# Fitting a minibinder to a flavodoxin-like domain

The binder covers a surface where a target helix displays a cluster of phenylalanines and an isoleucine. Beside it, loops add a tyrosine and another isoleucine, with lysines, an arginine and an aspartate nearby. The target is a flavodoxin-like domain-containing protein from Bacillota, and the binder is a 65-residue minibinder that meets it with two helices.

Target sequence: MKTLIIYGTKYGCTEKCAKILSEKLTEEVELYNLKEVNDIDISDYDKVIIGGSVYIGKIRKEVTKFCLRKLNELKGKKVGLFICCMADGEAAEKQLNDVFPKELMTNAIAKENFGGEFIFNKMNFFDRFIVKKVSKTDTDQSNIHIENINRFAQLMNNV

Starting binder sequence: MSPEERRQMILAALIRYEVRRLRREGYSPDEVLEAVRESVVEDYDVILTEDEIFQTAREEARALQ

Predicted complex (target, then binder):
């Protein structure tokens, strides 16, 4: 049985979280970065985990495009969904529920926010400015929710 | 006004403010425009013309009234 983790990442935090998750899964896992993969055949995977960074209410476009393109085929898979978002609590839950197609959200086995990072010296001019204004912080932050990754892995391993 | 229209308007204002700052710091119009395309148009799904990108702060404030 094979598991696919496919993700959209801009500055590497989502990729880091995907690698951490892969180490906690019991089956064979393949990782694909949607920026590097134009199209992928998912027919050979029983489980498909889809994740992406969320900036200002939008998940990476390549993640949205993948979900819509594969929507009918994904209905036959065991699906897990995650975001990487610095918001907490109700705000994080709202973003998680808003950024994926409703059909996937309804049927997903696992849904989590894995947290995120602000590493400002990696950011371009606009991300740095916008993030500082919106988040009201000007220092680097890392808030990866290992407990949420563990819970997600447990749910995906038990199906 | 829809939530998406509000998001577009707020982000456009922030982008133009940062553009003016970068121009004052000596970045060329071409450097600024490339950074806008690379980050803003692709990632935030904000659609701005070149004229809208370089709109002055005074014109922007008047437009928001």
């Amino acid at each position: 049985m094979k598991t696919l983790i496919i993700y959209g990442t801009k500055y590497g935090c989502t990729e880091k979280c995907a690698k951490i998750l892969s180490e906690k899964l019991t089956e064979e896992v393949e990782l694909y970065n949607l920026k590097e993969v134009n199209d992928i055949d998912i027919s050979d995977y029983d489980k498909v985990i889809i994740g992406g960074s969320v900036y200002i209410g939008k998940i990476r476009k390549e993640v949205t495009k993948f979900c819509l393109r594969k929507l009918n085929e994904l209905k036959g898979k065991k699906v897990g969904l995650f975001i990487c978002c610095m918001a907490d609590g109700e705000a994080a839950e709202k973003q998680l529920n808003d950024v994926f197609p409703k059909e996937l959200m309804t049927n997903a086995i696992a849904k989590e926010n894995f947290g995120g990072e602000f590493i400002f010296n990696k950011m371009n001019f606009f991300d740095r400015f916008i993030v500082k204004k919106v988040s009201k912080t000007d220092t680097d932050q890392s808030n990866i929710h290992i407990e949420n990754i563990n819970r997600f892995a447990q749910l995906m391993n038990n199906v | 006004m829809s939530p998406e229209e509000r998001r577009q308007m707020i982000l456009a204002a922030l982008i133009r403010y940062e553009v003016r700052r970068l121009r004052r710091e000596g970045y060329s119009p071409d450097e600024v425009l490339e950074a806008v395309r690379e980050s803003v148009v692709e990632d935030y799904d904000v659609i701005l013309t070149e004229d809208e990108i370089f709109q002055t702060a005074r014109e922007e404030a008047r437009a928001l009234q």

All structures and binding changes described here are computed predictions, not measurements. Each trial makes one mutation in the current lead, the best design up to that point.

## Helix 1 and the phenylalanine cluster

Trial 1. The binder's Ile15, in helix 1, only grazes the target's Phe126 and Ile130. Does I15V affect predicted binding?

Result: It seems to: predicted binding weakens, and Ile15 stays. The variant cannot be placed reliably on the target, so its contacts are unknown. Valine is one carbon smaller and may leave a gap in the packing.

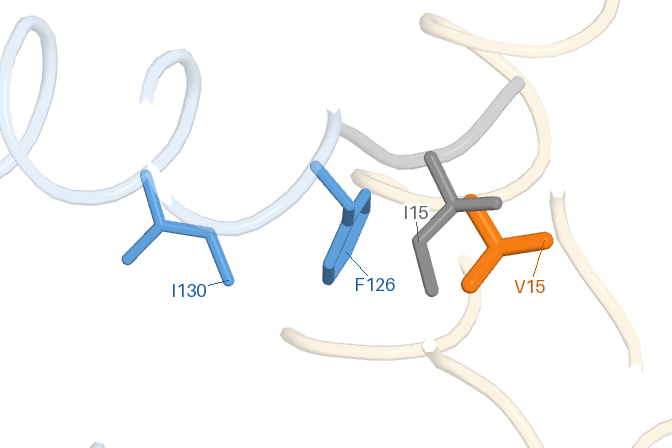
I15V near the target's Phe126 and Ile130, with the old side chain in gray, the new one in orange and target residues in blue. Only one of the repeated predictions is pictured each time, with dashes for its possible hydrogen bonds; only those that persist from model to model count as bonds in the text.

Trial 2. The binder's Glu18, in helix 1, lies against the target's Phe126 and Phe129. Is E18F expected to strengthen, weaken or preserve binding?

Result: It strengthens binding, by this prediction, and E18F enters the current lead. Phe18 keeps both contacts and adds the target's Phe125. An aromatic ring probably suits this nonpolar cluster better than a carboxylate, which is costly to shield from water. Other contacts shift too: the binder's Tyr17 reaches the target's Lys133, while its Val19 leaves Phe126.

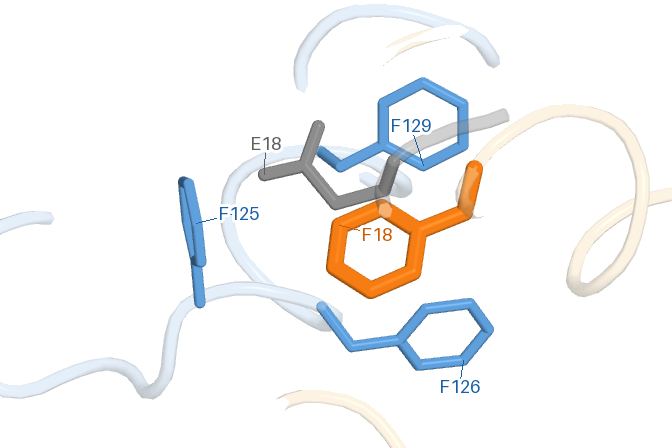
E18F with the target's Phe125, Phe126 and Phe129.

Trial 3. Leu14, on the binder's first helix, rests on the target's Ile130. Is it true that L14V would leave modelled binding unaffected?

Result: No, binding is predicted to drop, so Leu14 remains. No dependable model of the complex emerges. Valine may be too short to reach Ile130, and its branching next to the backbone is less favorable in a helix.

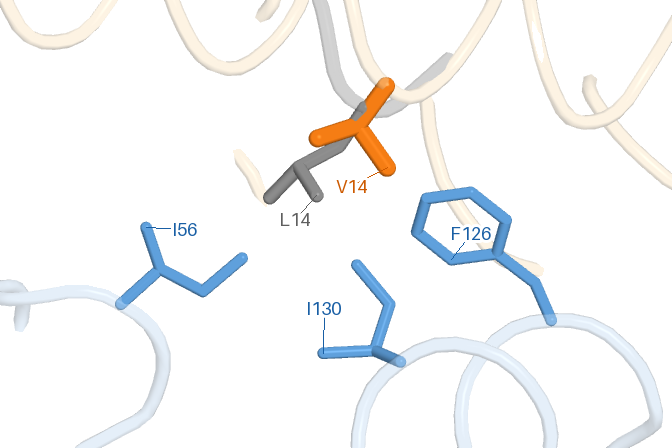
L14V with the target's Ile56, Phe126 and Ile130.

Trial 4. In the current lead, Ile15 sits against the target's Phe126. Is the I15L variant predicted to bind less well?

Result: Yes, less well in the prediction, and isoleucine is kept. The variant's position on the target is uncertain. Leucine matches isoleucine in size and is similarly hydrophobic, which suggests that side-chain shape matters here.

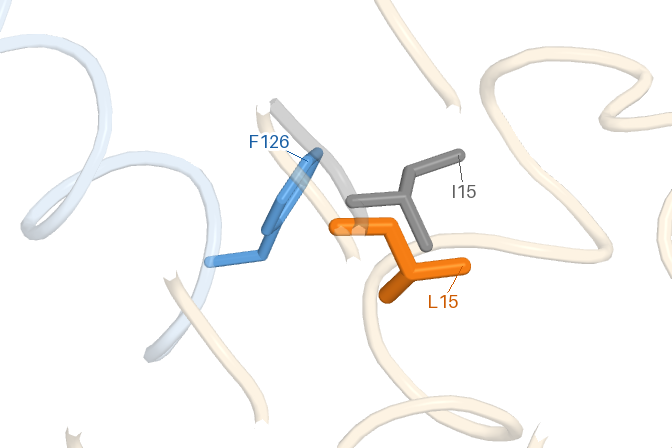
I15L beside the target's Phe126.

## The target's loops and the edge of the cluster

Trial 5. The binder's Tyr44, in helix 2, touches the target's Tyr55, Ile56 and Phe126 and hydrogen-bonds to its Asp127. Does Y44R change computed binding?

Result: It appears to: computed binding weakens sharply, and Tyr44 stays. The model finds no convincing bound arrangement. Arginine could in principle pair with Asp127, but a flexible, charged chain is probably a poor substitute for a ring among these hydrophobic neighbors.

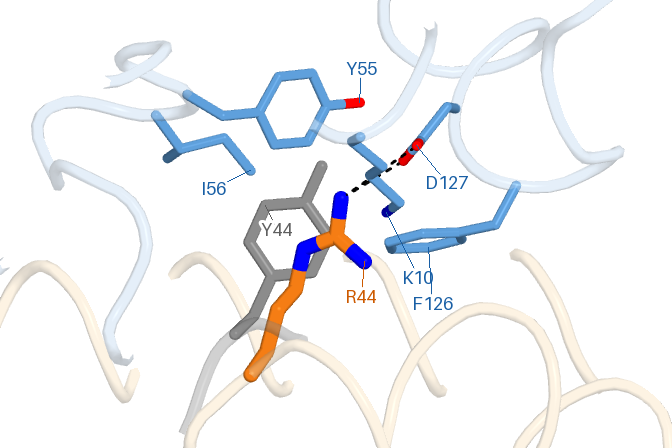
Y44R with the target's Lys10, Tyr55, Ile56, Phe126 and Asp127.

Trial 6. The binder's Leu11, in helix 1, contacts Ile56 in a target loop. What is the best estimate for L11I: stronger, weaker or unchanged binding?

Result: Weaker, by this computed estimate, so Leu11 is retained. The new contacts cannot be read with confidence. Moving the branch closer to the backbone may spoil the fit against Ile56 or make the helix less stable.

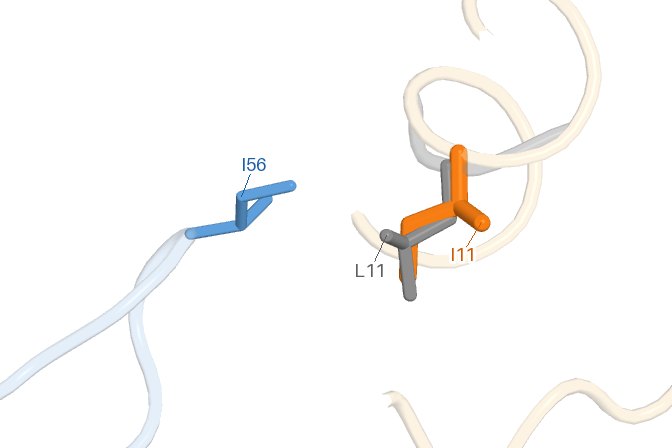
L11I beside the target's Ile56.

Trial 7. Further along helix 1, the binder's Leu22 leans on the target's Phe125. Would L22I leave predicted binding as it is?

Result: No, predicted binding would fall, and the mutation is set aside. With no reliable structure, the cause is unclear, though isoleucine may be unable to meet the ring at the same angle.

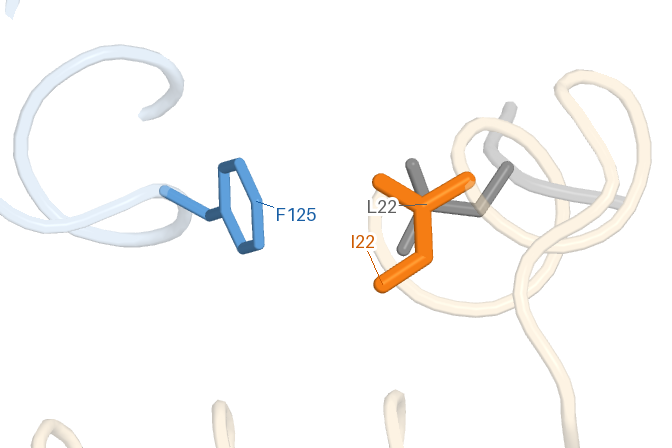
L22I beside the target's Phe125.

Trial 8. The binder's Ser39, in helix 2, lies against the target's Asn124 and shares a backbone hydrogen bond with it. Is S39G expected to bind less well than the current lead?

Result: Yes, it is expected to bind less well, and Ser39 stays. How the variant docks is unresolved. Glycine removes the side chain and loosens helices, either of which could disturb a close fit against Asn124.

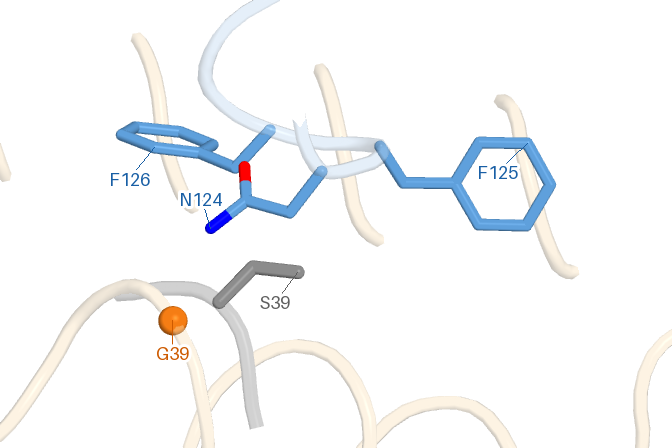
S39G with the target's Asn124, Phe125 and Phe126.

Trial 9. Near the start of helix 1, the binder's Glu4 forms a salt bridge with the target's Lys58. Does E4R affect modelled binding?

Result: It seems to: modelled binding weakens, so Glu4 is kept. The variant has no trustworthy placement, but reversing the charge would remove the salt bridge and might repel Lys58, which already has the binder's Arg7 nearby.

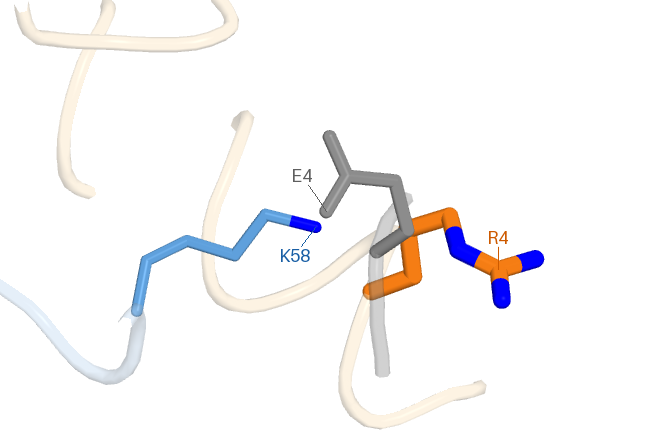
E4R beside the target's Lys58.

## Around the target's Phe129, Lys61 and Phe125

Trial 10. The binder's Tyr17, in helix 1, touches the target's Phe129 and Lys133 and hydrogen-bonds to that lysine. Is Y17A predicted to strengthen, weaken or preserve binding?

Result: It strengthens binding, by this prediction, and Y17A joins E18F in the current lead. Ala17 still touches Phe129 but gives up Lys133. The binder's Arg21 now meets Phe129 and its Leu14 meets the target's Phe126, while its Asp43 stops packing against the target's Lys10. Removing the bulky ring may let neighboring side chains settle onto the cluster.

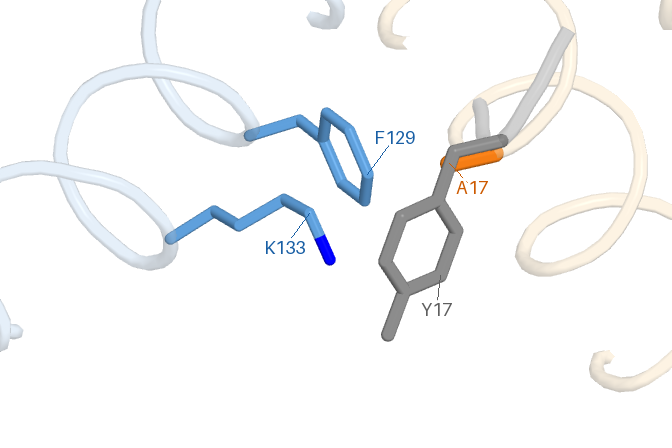
Y17A with the target's Phe129 and Lys133.

Trial 11. The binder's Glu42, in helix 2, makes a backbone hydrogen bond with the target's Lys61. Is it true that E42G would leave computed binding unaffected?

Result: No, computed binding would drop steeply, and Glu42 remains. The modelled complex is too uncertain to show why. Glycine can make the same backbone bond, so its flexibility, or the loss of negative charge near a basic surface, may be responsible.

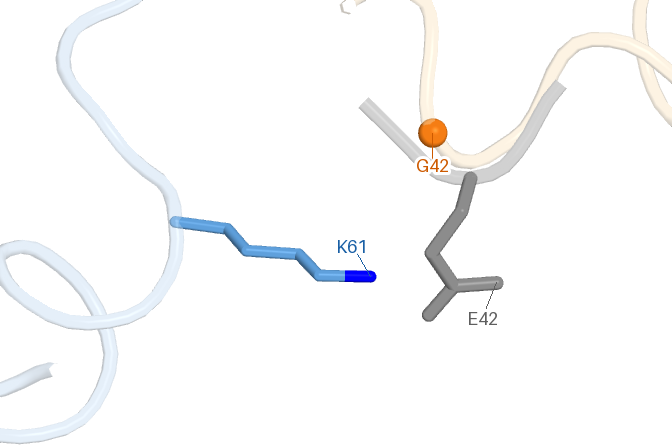
E42G near the target's Lys61, with the variant superimposed on the earlier design.

Trial 12. The binder's Ala35, in helix 2, only just reaches the target's Phe125. Is the A35I variant predicted to bind less well than the current lead?

Result: No, it is predicted to bind far better, and A35I is carried forward with E18F and Y17A. Ile35 packs against Phe125, probably covering nonpolar surface that alanine leaves open. Elsewhere, the binder's Leu11 moves from the target's Ile56 to Phe126, its Arg7 trades a hydrogen bond to the Ile56 backbone for contact with the target's Gly57, and its Asp43 again lies against Lys10.

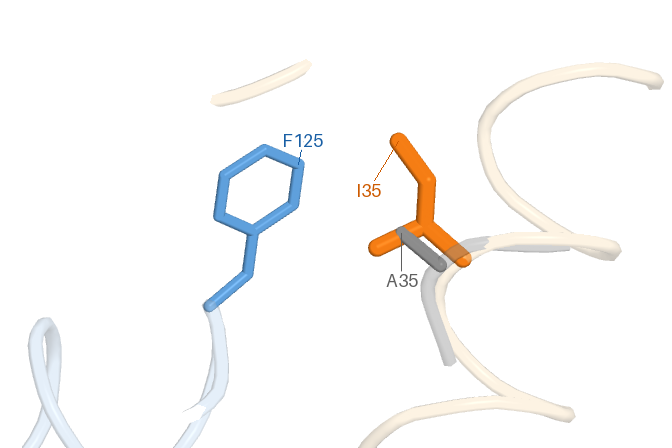
A35I beside the target's Phe125.

Trial 13. The binder's Asp45, in helix 2, forms a salt bridge with the target's Lys61. Does D45P alter predicted binding?

Result: It appears to: predicted binding weakens, and Asp45 stays. Pro45 makes no consistent contact with the target. The lost charge pair is a likely cause, although proline may also distort the helix.

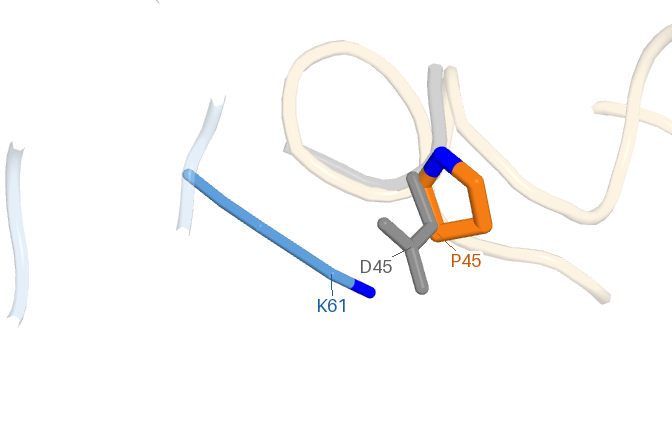
D45P beside the target's Lys61.

Trial 14. The binder's Phe18 spans the target's Phe125, Phe126 and Phe129. Is F18L expected to make binding stronger, weaker or no different?

Result: Much weaker, by this computed estimate, so Phe18 is retained. Leu18 touches Phe126 and Phe129 but misses Phe125, and the binder's Arg21 leaves Phe129. The binder's Leu22 picks up Phe125, apparently without making up the loss. Hydrophobicity alone seems insufficient at position 18, where a broad ring can reach across the cluster.

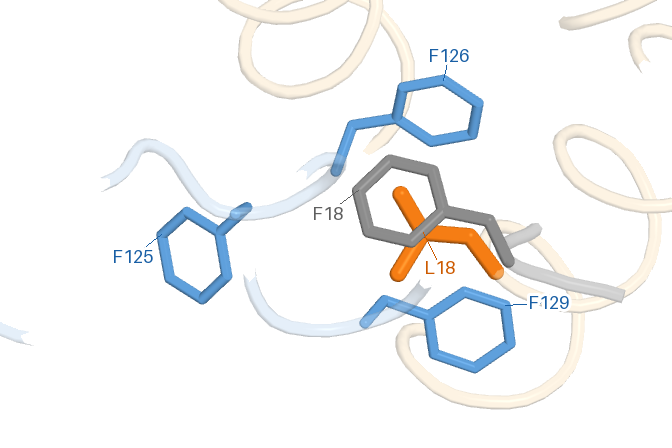
F18L with the target's Phe125, Phe126 and Phe129.

## From the target's Lys58 across to Ile130

Trial 15. The binder's Glu4 still pairs with the target's Lys58. Would E4L leave modelled binding unchanged?

Result: No, modelled binding would drop, and glutamate stays. Leu4 finds no lasting partner on the target. Since neutral and positive replacements both fare worse, the negative charge is probably what this position contributes.

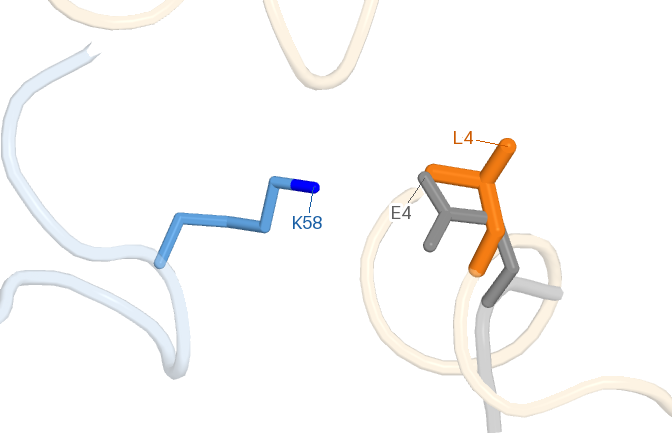
E4L beside the target's Lys58.

Trial 16. The binder's Tyr44 still lies among the target's Tyr55, Ile56 and Phe126, hydrogen-bonded to Asp127. Is Y44M predicted to bind less well than the current lead?

Result: Yes, far less well in the prediction, so Tyr44 is kept. Met44 retains Tyr55 and Phe126 but loses both Ile56 and the bond to Asp127. Together with Y44R, this suggests that the site favors tyrosine's combination of a flat ring and a hydroxyl group.

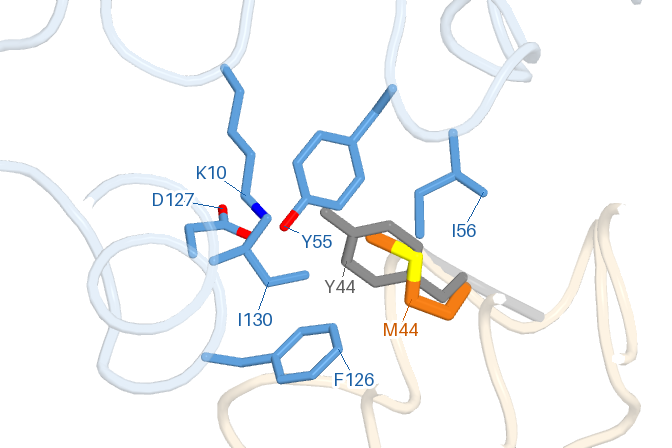
Y44M with the target's Lys10, Tyr55, Ile56, Phe126, Asp127 and Ile130.

Trial 17. The binder's Ser39 now touches the target's Phe126 as well as Asn124, with its backbone hydrogen bond to Asn124 intact. Does S39Y affect computed binding?

Result: It seems to: computed binding weakens, and Ser39 remains. Tyr39 contacts the target's Asn124 and Phe125 but lacks the hydrogen bond. The binder's Leu22 and Tyr27 also gain Phe125, while its positions 11, 14 and 39 all lose Phe126. The large ring may push the binder out of a close fit that serine allows.

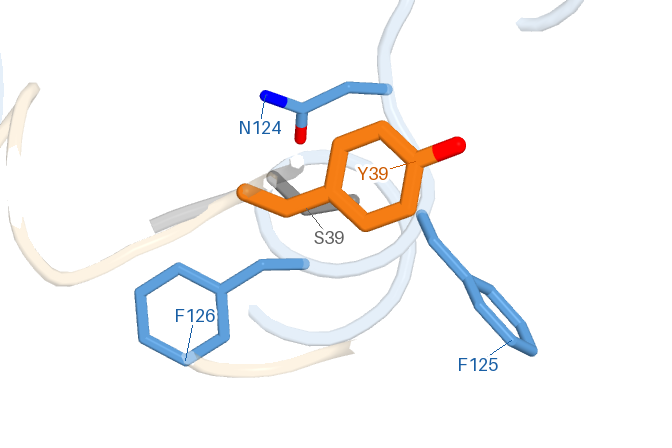
S39Y with the target's Asn124, Phe125 and Phe126.

Trial 18. The binder's Leu14 rests on the target's Phe126 and Ile130. Is L14F expected to strengthen, weaken or preserve binding?

Result: It roughly preserves binding, by this prediction, and the current lead keeps leucine. Phe14 holds both contacts and adds the target's Lys133 and Val134, while the binder's Leu11 regains the target's Ile56. The contacts do not explain why this brings no gain. Given L14V, leucine may already supply all the reach that is useful here.

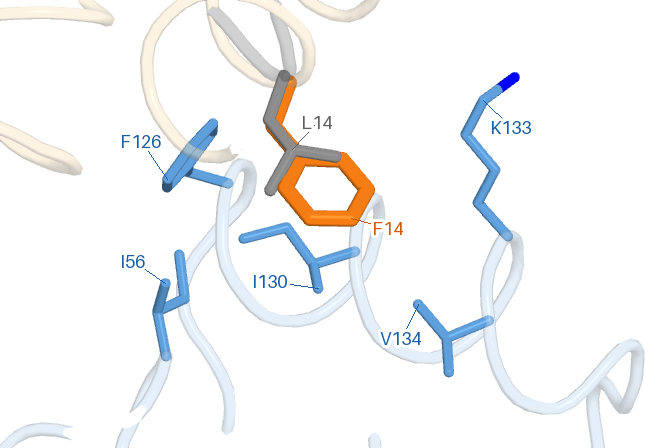
L14F with the target's Ile56, Phe126, Ile130, Lys133 and Val134.

## The whole interface

The best design of the series carries Y17A, E18F and A35I. It is predicted to bind far better than the starting design, and its interface is modelled with confidence.

Final binder sequence: MSPEERRQMILAALIRAFVRRLRREGYSPDEVLEIVRESVVEDYDVILTEDEIFQTAREEARALQ

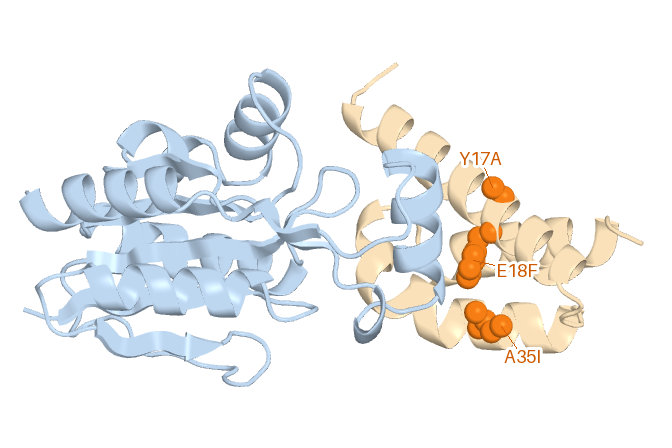
The final complex, with the target in pale blue, the binder in pale orange and side chains that differ from the start as orange spheres.

What does this target want from a binder? The predictions favor well-shaped hydrophobic cover for its Phe125, Phe126 and Phe129. On the binder, that means phenylalanine at position 18 to span the cluster, isoleucine at 35 against Phe125, isoleucine at 15 against Phe126, and leucine or phenylalanine at 14. Alanine is preferred to tyrosine at 17, and leucine to isoleucine at 11 and 22.

Beside the cluster, the predictions strongly favor the binder's Tyr44, which combines ring packing with a hydrogen bond to the target's Asp127. They also favor a small serine at binder position 39, next to the target's Asn124, and acidic residues at binder positions 4 and 45, facing the target's Lys58 and Lys61.

The largest predicted losses come from removing the ring at binder position 18 or 44 and from replacing Glu42 with glycine. The predictions also argue against glycine or tyrosine at 39, proline at 45, valine at 14 or 15, and loss of the negative charge at 4. Even swaps between leucine and isoleucine lower predicted binding at 11, 15 and 22, so similar chemistry should not be taken to mean a similar fit.